Mutating a nanobody against a DUF86 domain-containing protein

The surface this nanobody came to cover was mostly helical, with a few loop residues, and mixed methionines, leucines and valines with charged and polar side chains. It belonged to a DUF86 domain-containing protein from Methanoculleus.

Target sequence: MKRDSVYLAHILEEMEFIEAYFSGRSFEEIVRDEVMKRSVLRSLEVIGEASKNLSPEVRARYPDIPWNGMARMRDRLIHGYFSVRWELVLDVVQNEVPAAKPKIQAVYSALLSEEGRDR

Starting nanobody: QVQLQESGGGLVQAGGSLKLSCTASGLMSKPWIMGWFRQIARKKREFVASILLVLKIKNYLDSVKGRFIISRDDAKNTLYLQMNSLKPEDTAVYYCAARRSKNGILKESNVQYWGQGTQVTVSS

The two are predicted to dock like this:
């Protein structure tokens, strides 16, 4: 449980970064900027890795959260060693992360409450 | 060029189940949000369910939550609606719907392509 809240914090930090930096950007702004492209892919990778490390207990408690979708995000966005599906990356950045973030925030707050009660 | 074909409708007794399918052609190269609507009698089509492309976040009409399950098989280019615990009130023509991914909310007014519809009839 204590480790799960750390992974959730990492997920939220990356989702906040994505929203703050990418939500107002056009497709062309992102795909023509090598720093933006690498930054967004790195943030999505961190979200995926943190999701894989969540305990089975937390994932079972919150089955409405797309844990498997987040964990397998890189596999869905990248085909081949150089082929990134940028239209899907943009969809994730602009639509799917904003839809997922409040759900993750609620889980994080619930786990922090439990940790506070155990003190 | 974009075609959506529904199947799996039919007559079922209350409490029963049906699984609808929607096979899409012409959508594979682009990110498309897909979902299900239904039209009861002569009323306006109402949203039933949608599923997002990558994370697979699902949205449902309140009256079907817990009974209906939307899913999508990207390899088969097919959208599904598993309908359980069916009620006479679920009797409708069910439509598959698609739009380009842009606004995360799928509404009747922003659907770009509709299927032909499949009749679901639930008898008491």
């Amino acid at each position: 449980m204590k480790r799960d809240s750390v992974y959730l914090a990492h997920i939220l930090e990356e989702m906040e970064f994505i929203e703050a930096y990418f939500s107002g950007r056009s497709f062309e702004e992102i795909v023509r900027d090598e720093v933006m492209k690498r930054s967004v892919l790195r943030s999505l990778e961190v979200i995926g890795e943190a999701s894989k490390n969540l305990s089975p207990e937390v994932r079972a408690r919150y089955p409405d959260i797309p844990w498997n979708g987040m964990a397998r995000m890189r596999d869905r966005l990248i085909h081949g060693y150089f082929s990134v599906r940028w239209e899907l990356v943009l969809d994730v950045v602009q639509n799917e992360v904003p839809a997922a973030k409040p759900k993750i925030q609620a889980v994080y707050s619930a786990l922090l409450s439990e940790e506070g009660r155990d003190r | 060029q974009v075609q959506l074909q529904e199947s799996g409708g039919g007559l079922v007794q209350a409490g029963g189940s049906l699984k609808l399918s929607c096979t899409a052609s012409g959508l594979m190269s682009k990110p498309w949000i897909m979902g299900w609507f239904r039209q009861i009698a002569r009323k306006k089509r109402e949203f039933v369910a949608s599923i997002l492309l990558v994370l697979k976040i699902k949205n449902y009409l309140d009256s079907v939550k817990g009974r209906f399950i939307i899913s999508r098989d990207d390899a088969k280019n097919t959208l599904y609606l598993q309908m359980n615990s069916l009620k006479p009130e679920d009797t409708a023509v069910y439509y598959c719907a698609a739009r380009r991914s842009k606004n995360g909310i799928l509404k009747e007014s922003n659907v770009q392509y509709w299927g032909q519809g499949t009749q679901v009839t639930v008898s008491s």

All structures and outcomes here were predicted by computation, and none was measured at the bench. Residues are numbered sequentially along each chain, not by an antibody scheme. At each step, mutations were made in the baseline, meaning the best binder up to that point.

1. S29D, in CDR1, rendered the binder more potent in predicted binding. The starting nanobody had no reliable placement on the target, whereas the variant settled into one. Yet D29 made no lasting contact with the target, so the contacts did not explain the gain. The variant became the baseline.

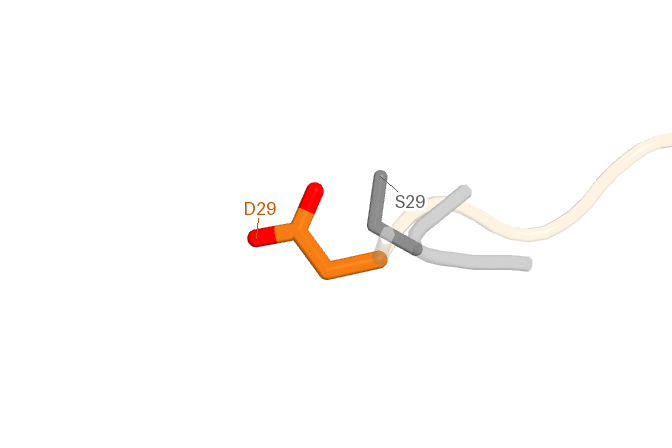
Close-up of S29D, with the old side chain gray and the new one orange; target residues are blue in these views, but none is near enough to be drawn here. Each close-up shows one of several predicted models, with close polar atoms joined by dashes; some don't hold up in repeat predictions, and the text doesn't count them.

2. Given D29L, the binder was expected to bind the target worse. With leucine, as with the original serine, it had no well-defined pose. This suggested that something particular to aspartate, perhaps its negative charge, helped even without a steady partner. D29 stayed.

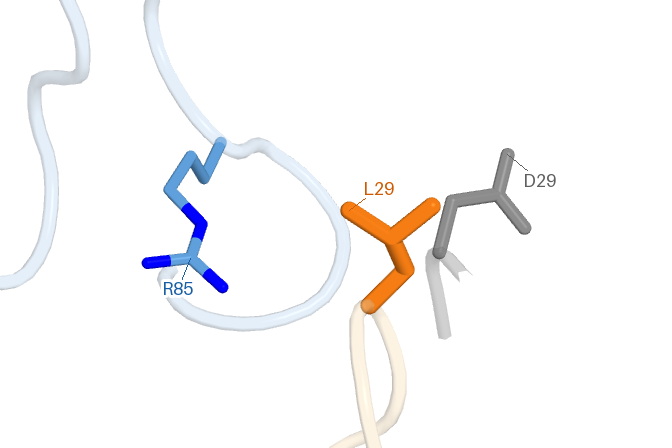
Close-up of D29L with target R85.

3. L55M with I57M, both in CDR2, against the baseline: the predicted advantage went to the variant. L55 had rested against target P66, G69, M70, M73 and E96. M55 exchanged G69 for V97 and kept the others, along with a backbone hydrogen bond to E96. M57 retained the contacts of I57 with target P66, A99 and A100 and also reached K103. Elsewhere, binder V54 met target M73, and binder K65 formed a salt bridge with target D64. Long, flexible methionines may have followed this largely nonpolar surface better than branched side chains, although neither mutation could be credited alone. Both were carried forward.

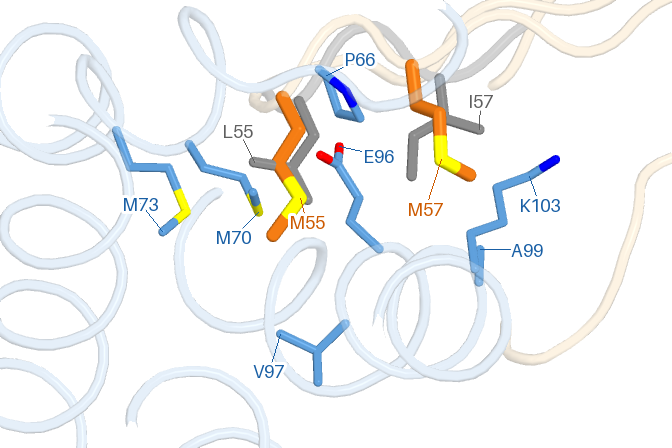
Close-up of L55M and I57M with target P66, M70, M73, E96, V97, A99 and K103.

4. V54R, in CDR2, appeared to impair predicted binding severely. V54 had nestled among target M73, L77, L88, V92 and E96, with its backbone hydrogen-bonded to R76 and E96. The arginine variant could not be placed with any confidence. A long, charged side chain was probably too large and too costly to bury among these hydrophobic residues, and it was discarded.

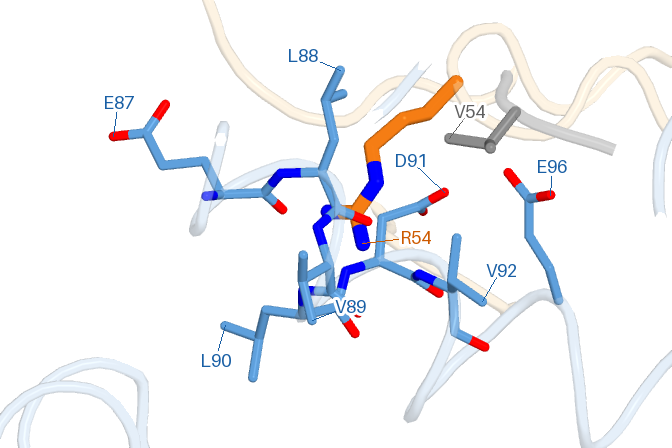
Close-up of V54R, with the variant laid onto the earlier design's pose, beside target E87, L88, V89, L90, D91, V92 and E96.

5. V54A rendered the binder far less potent in the predictions. A54 preserved the backbone hydrogen bonds to target R76 and E96 but none of the valine's packing. Binder L53 picked up target L88, while binder M55 lost target P66 and the salt bridge from binder K65 to target D64 disappeared. Backbone bonds were evidently not enough, and alanine presumably left the hydrophobic patch underfilled. V54 was retained.

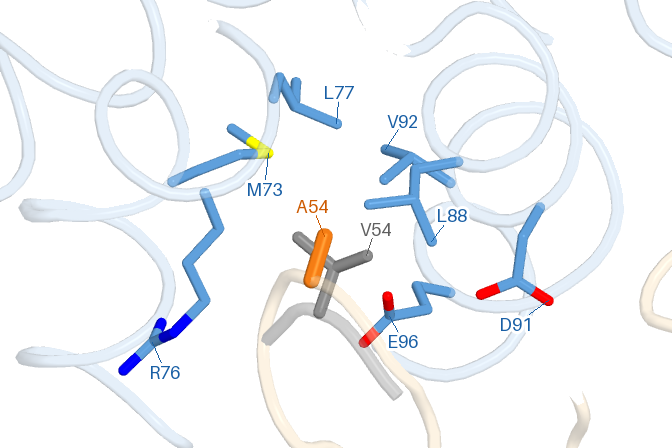
Close-up of V54A with target M73, R76, L77, L88, D91, V92 and E96.

6. With K102Y in CDR3, the binder was predicted to bind worse. The backbone of K102 had been hydrogen-bonded to target N95, whereas the tyrosine leaned on target Q94. Binder V54 gained contact with target R76, but binder S101 lost its hydrogen bond to target D91. Accommodating the ring may have pulled CDR3 off its polar partners. The baseline stood.

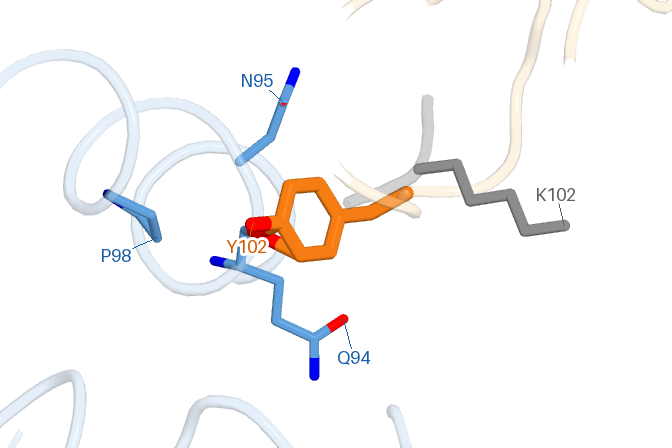
Close-up of K102Y with target Q94, N95 and P98.

7. I33F in CDR1 with L52A in CDR2, against the baseline: roughly a tie in predicted binding. I33 had only grazed target N95, and F33 found no steady partner, while A52 still touched target E96 as the leucine had. Binder L53 gained target L88, and binder R100 formed a salt bridge with target E87. In exchange, binder V54 and M55 lost their packing against target E96 and P66, respectively. Either these positions were tolerant or the changes offset each other. The pair was not kept.

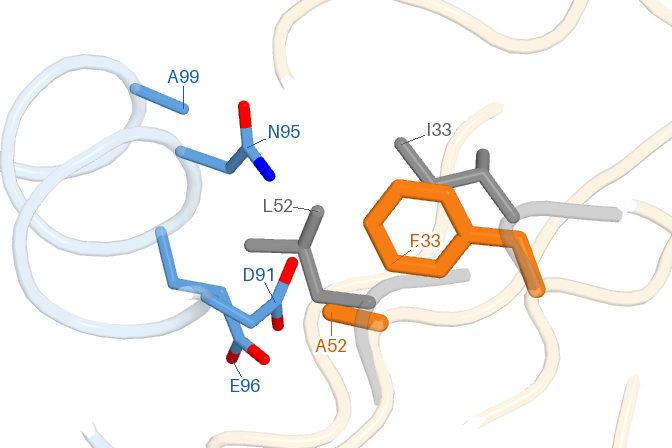
Close-up of I33F and L52A with target D91, N95, E96 and A99.

8. M55R appeared to weaken binding in the model. M55 had lain against target P66, M70, M73, E96 and V97, but the variant adopted a different pose. There R55 formed a salt bridge with target E14, touched F17 and hydrogen-bonded to S39 and S43, while sitting near the like charge of R42. The likely reading was that the methionine's nonpolar site did not accept a charge, and the alternative was a poorer substitute. M55 stayed.

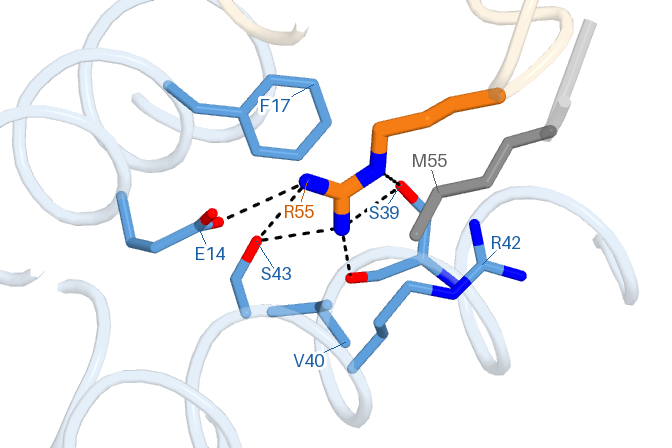
Close-up of M55R, with the old binder laid onto the new pose, beside target E14, F17, S39, V40, R42 and S43.

9. L53Y with V54S, in CDR2, left the binder less potent in computed binding. Y53 lay against target L88 and lacked the backbone hydrogen bond that L53 had made to E96. S54 kept its backbone bonds and added hydrogen bonding to target D91, but gave up the packing against M73, L77, L88 and V92. Binder P31, L52 and M55 gained target D91, N95 and V92, respectively, while M55 lost target P66 and V97 and binder K56 lost target R76. The new polar contacts probably did not repay the lost hydrophobic burial, though the tyrosine's share could not be separated. Neither mutation was kept.

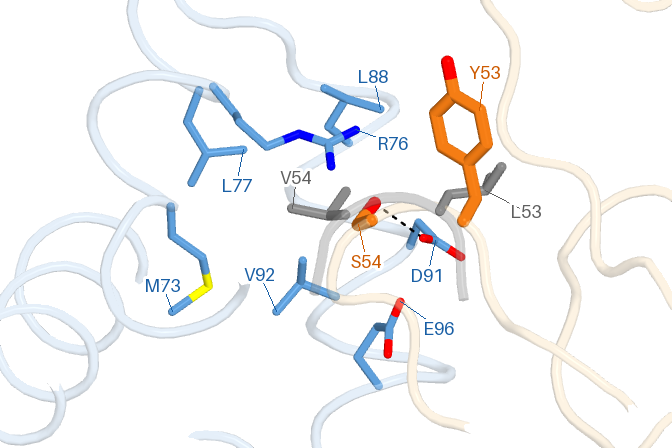
Close-up of L53Y and V54S with target M73, R76, L77, L88, D91, V92 and E96.

10. Given K56W in CDR2, the binder was expected to bind far worse. K56 had rested against target R76, and with tryptophan no convincing pose emerged. A bulky, rigid ring between binder M55 and M57 may have prevented the loop from seating. The baseline was unchanged.

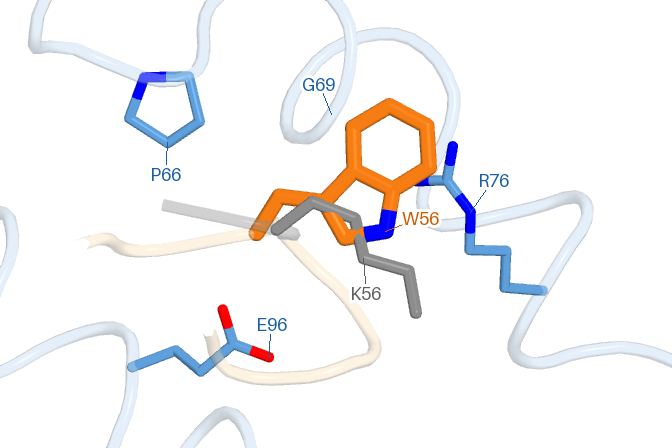
Close-up of K56W with target P66, G69, R76 and E96.

11. S101H, in CDR3, against the baseline: the predicted advantage lay with the baseline. S101 had hydrogen-bonded to target D91 and N95. The histidine made neither bond and simply lay against L90 and D91. A small hydroxyl seemed to suit this polar pair better than a larger ring, and S101 was retained.

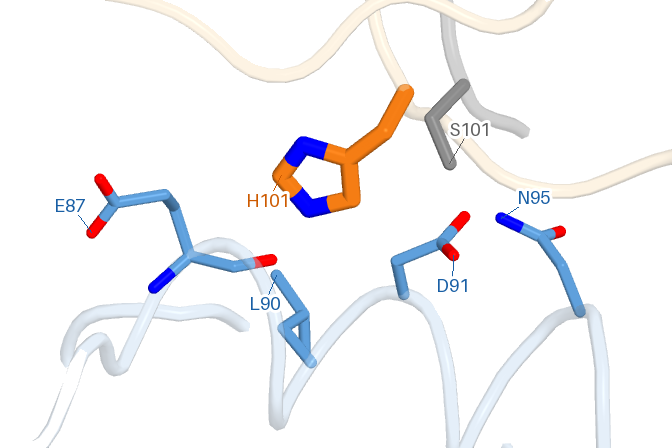
Close-up of S101H with target E87, L90, D91 and N95.

12. K56G appeared to improve predicted binding. The lysine's contact with target R76 gave way to a backbone hydrogen bond from G56 to target E96. Binder D29 now formed a salt bridge with target R85, and binder P31 and L52 met target D91 and N95, respectively. There were losses too: binder L53 gave up its backbone bond to target E96, and V54 its contact with target M73 and backbone bond to R76. Glycine may have let the loop settle around E96 while removing a positive charge beside R76. A preference for little bulk here also fitted the tryptophan result. K56G joined the baseline.

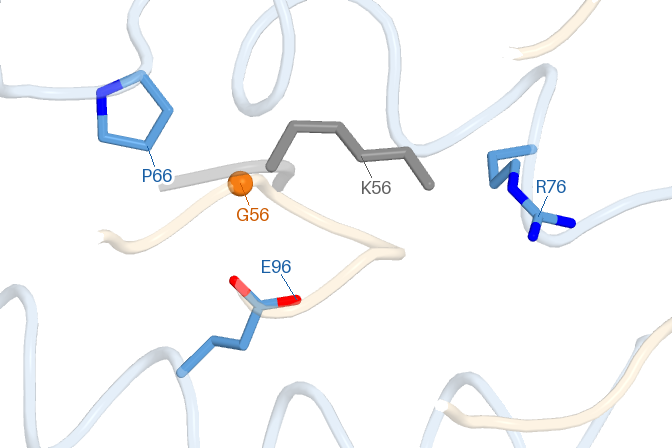
Close-up of K56G with target P66, R76 and E96.

13. K102R rendered the binder far less potent in the model. In this baseline K102 only brushed target N95, and R102 held no stable contact, while binder V54 gained packing against target M73 and R76. The contacts did not account for so large a loss from a mutation that preserved the charge. K102 stayed.

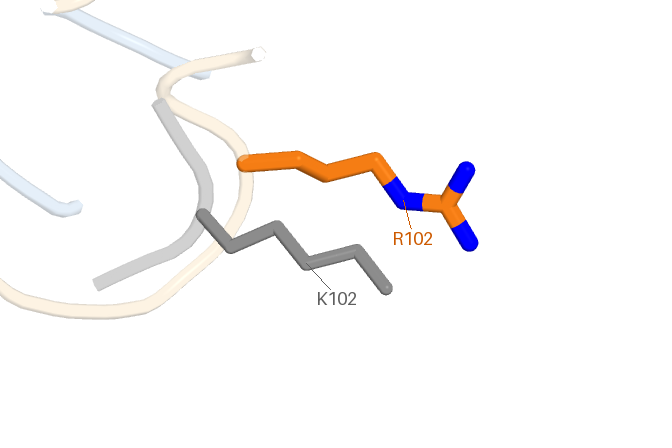
Close-up of K102R, with no target residue near enough to be drawn.

14. With W32I in CDR1, the binder was predicted to bind much worse. Neither side chain touched the target consistently. However, binder D29 lost its salt bridge to target R85, and both the packing of binder P31 and the hydrogen bond of S101 were lost from target D91. New contacts from binder L53, V54 and N103 to target L88, M73 and Q94, respectively, did not compensate. The tryptophan may have supported the binding loops from within the nanobody, and it was retained.

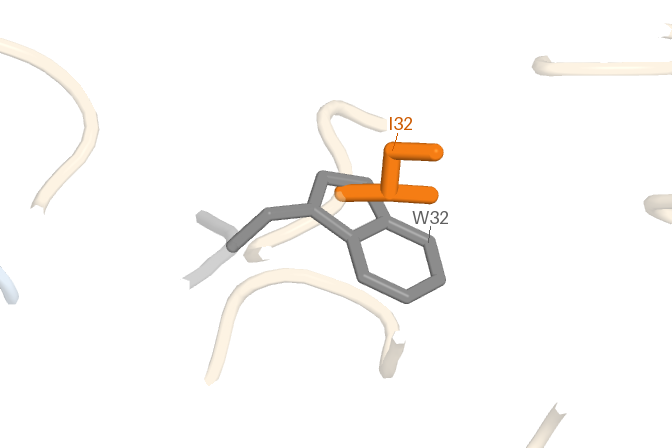
Close-up of W32I, with no target residue near enough to be drawn.

15. M28L in CDR1 with S101A in CDR3, against the baseline: predicted binding favored the baseline. Position 28 had no steady target contact in either form, while A101 merely skimmed target D91 and N95, the serine's hydrogen-bond partners. Binder L53, V54 and K102 gained target L88, M73 and E87, respectively. Meanwhile, the salt bridges from binder D29 and K30 to target R85 and E87 disappeared, as did the contact of binder P31 with target D91. The missing hydroxyl was a plausible cause, consistent with S101H, but M28L could also have disturbed CDR1. Neither was carried forward.

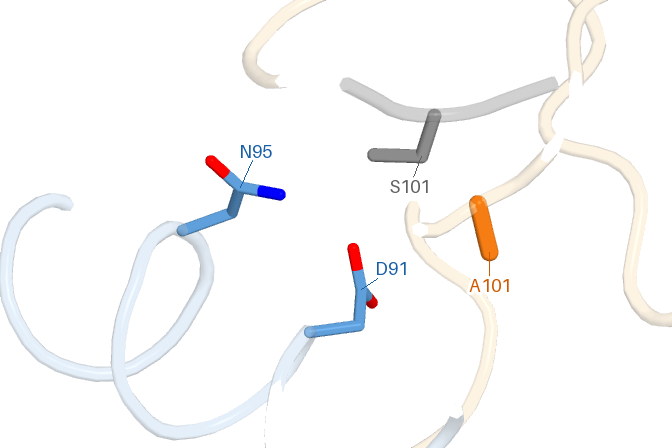
Close-up of S101A with target D91 and N95.

The best design overall came from step 12 and carried S29D, L55M, K56G and I57M. Its predicted binding was far better than that of the starting nanobody, and its interface was modelled with confidence.

Final nanobody: QVQLQESGGGLVQAGGSLKLSCTASGLMDKPWIMGWFRQIARKKREFVASILLVMGMKNYLDSVKGRFIISRDDAKNTLYLQMNSLKPEDTAVYYCAARRSKNGILKESNVQYWGQGTQVTVSS

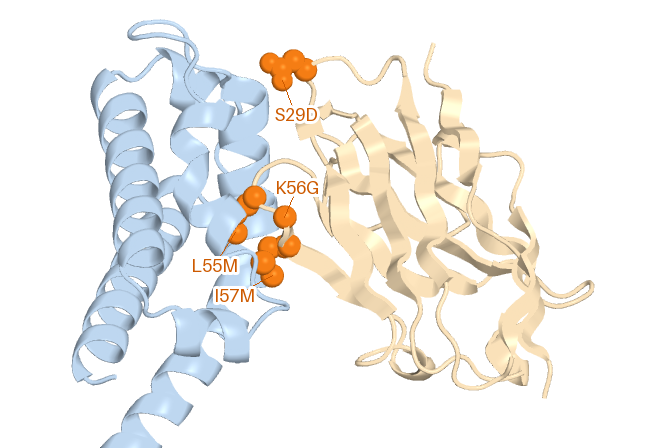
The whole final complex, with the target pale blue, the binder pale orange and the side chains that differ from the start shown as orange spheres.

Against this target, the predictions favored an interface centered on CDR2, with the backbone of binder residues 54 to 57 hydrogen-bonded to target E96. Position 54 did best with a compact hydrophobic side chain, valine, against target L77, L88 and V92. Methionines were favored as a pair at 55 and 57, the first against target M70 and M73 and the second against P66, A99, A100 and K103, with glycine between them. Around this core, the favored contacts were largely polar: binder D29 with target R85, and the small hydroxyl of binder S101 with target D91 and N95. Binder K30 and framework D74 added salt bridges to target E87 and R76, respectively, and binder P31 rested against target E87, L88 and D91, though these binder positions were never varied.

The predictions disfavored arginine at binder position 54 or 55, a smaller side chain at 54, a bulky ring at 56 and replacement of S101. They also favored keeping binder W32 and K102, where mutations were costly even though both residues made little or no contact with the target in the final complex.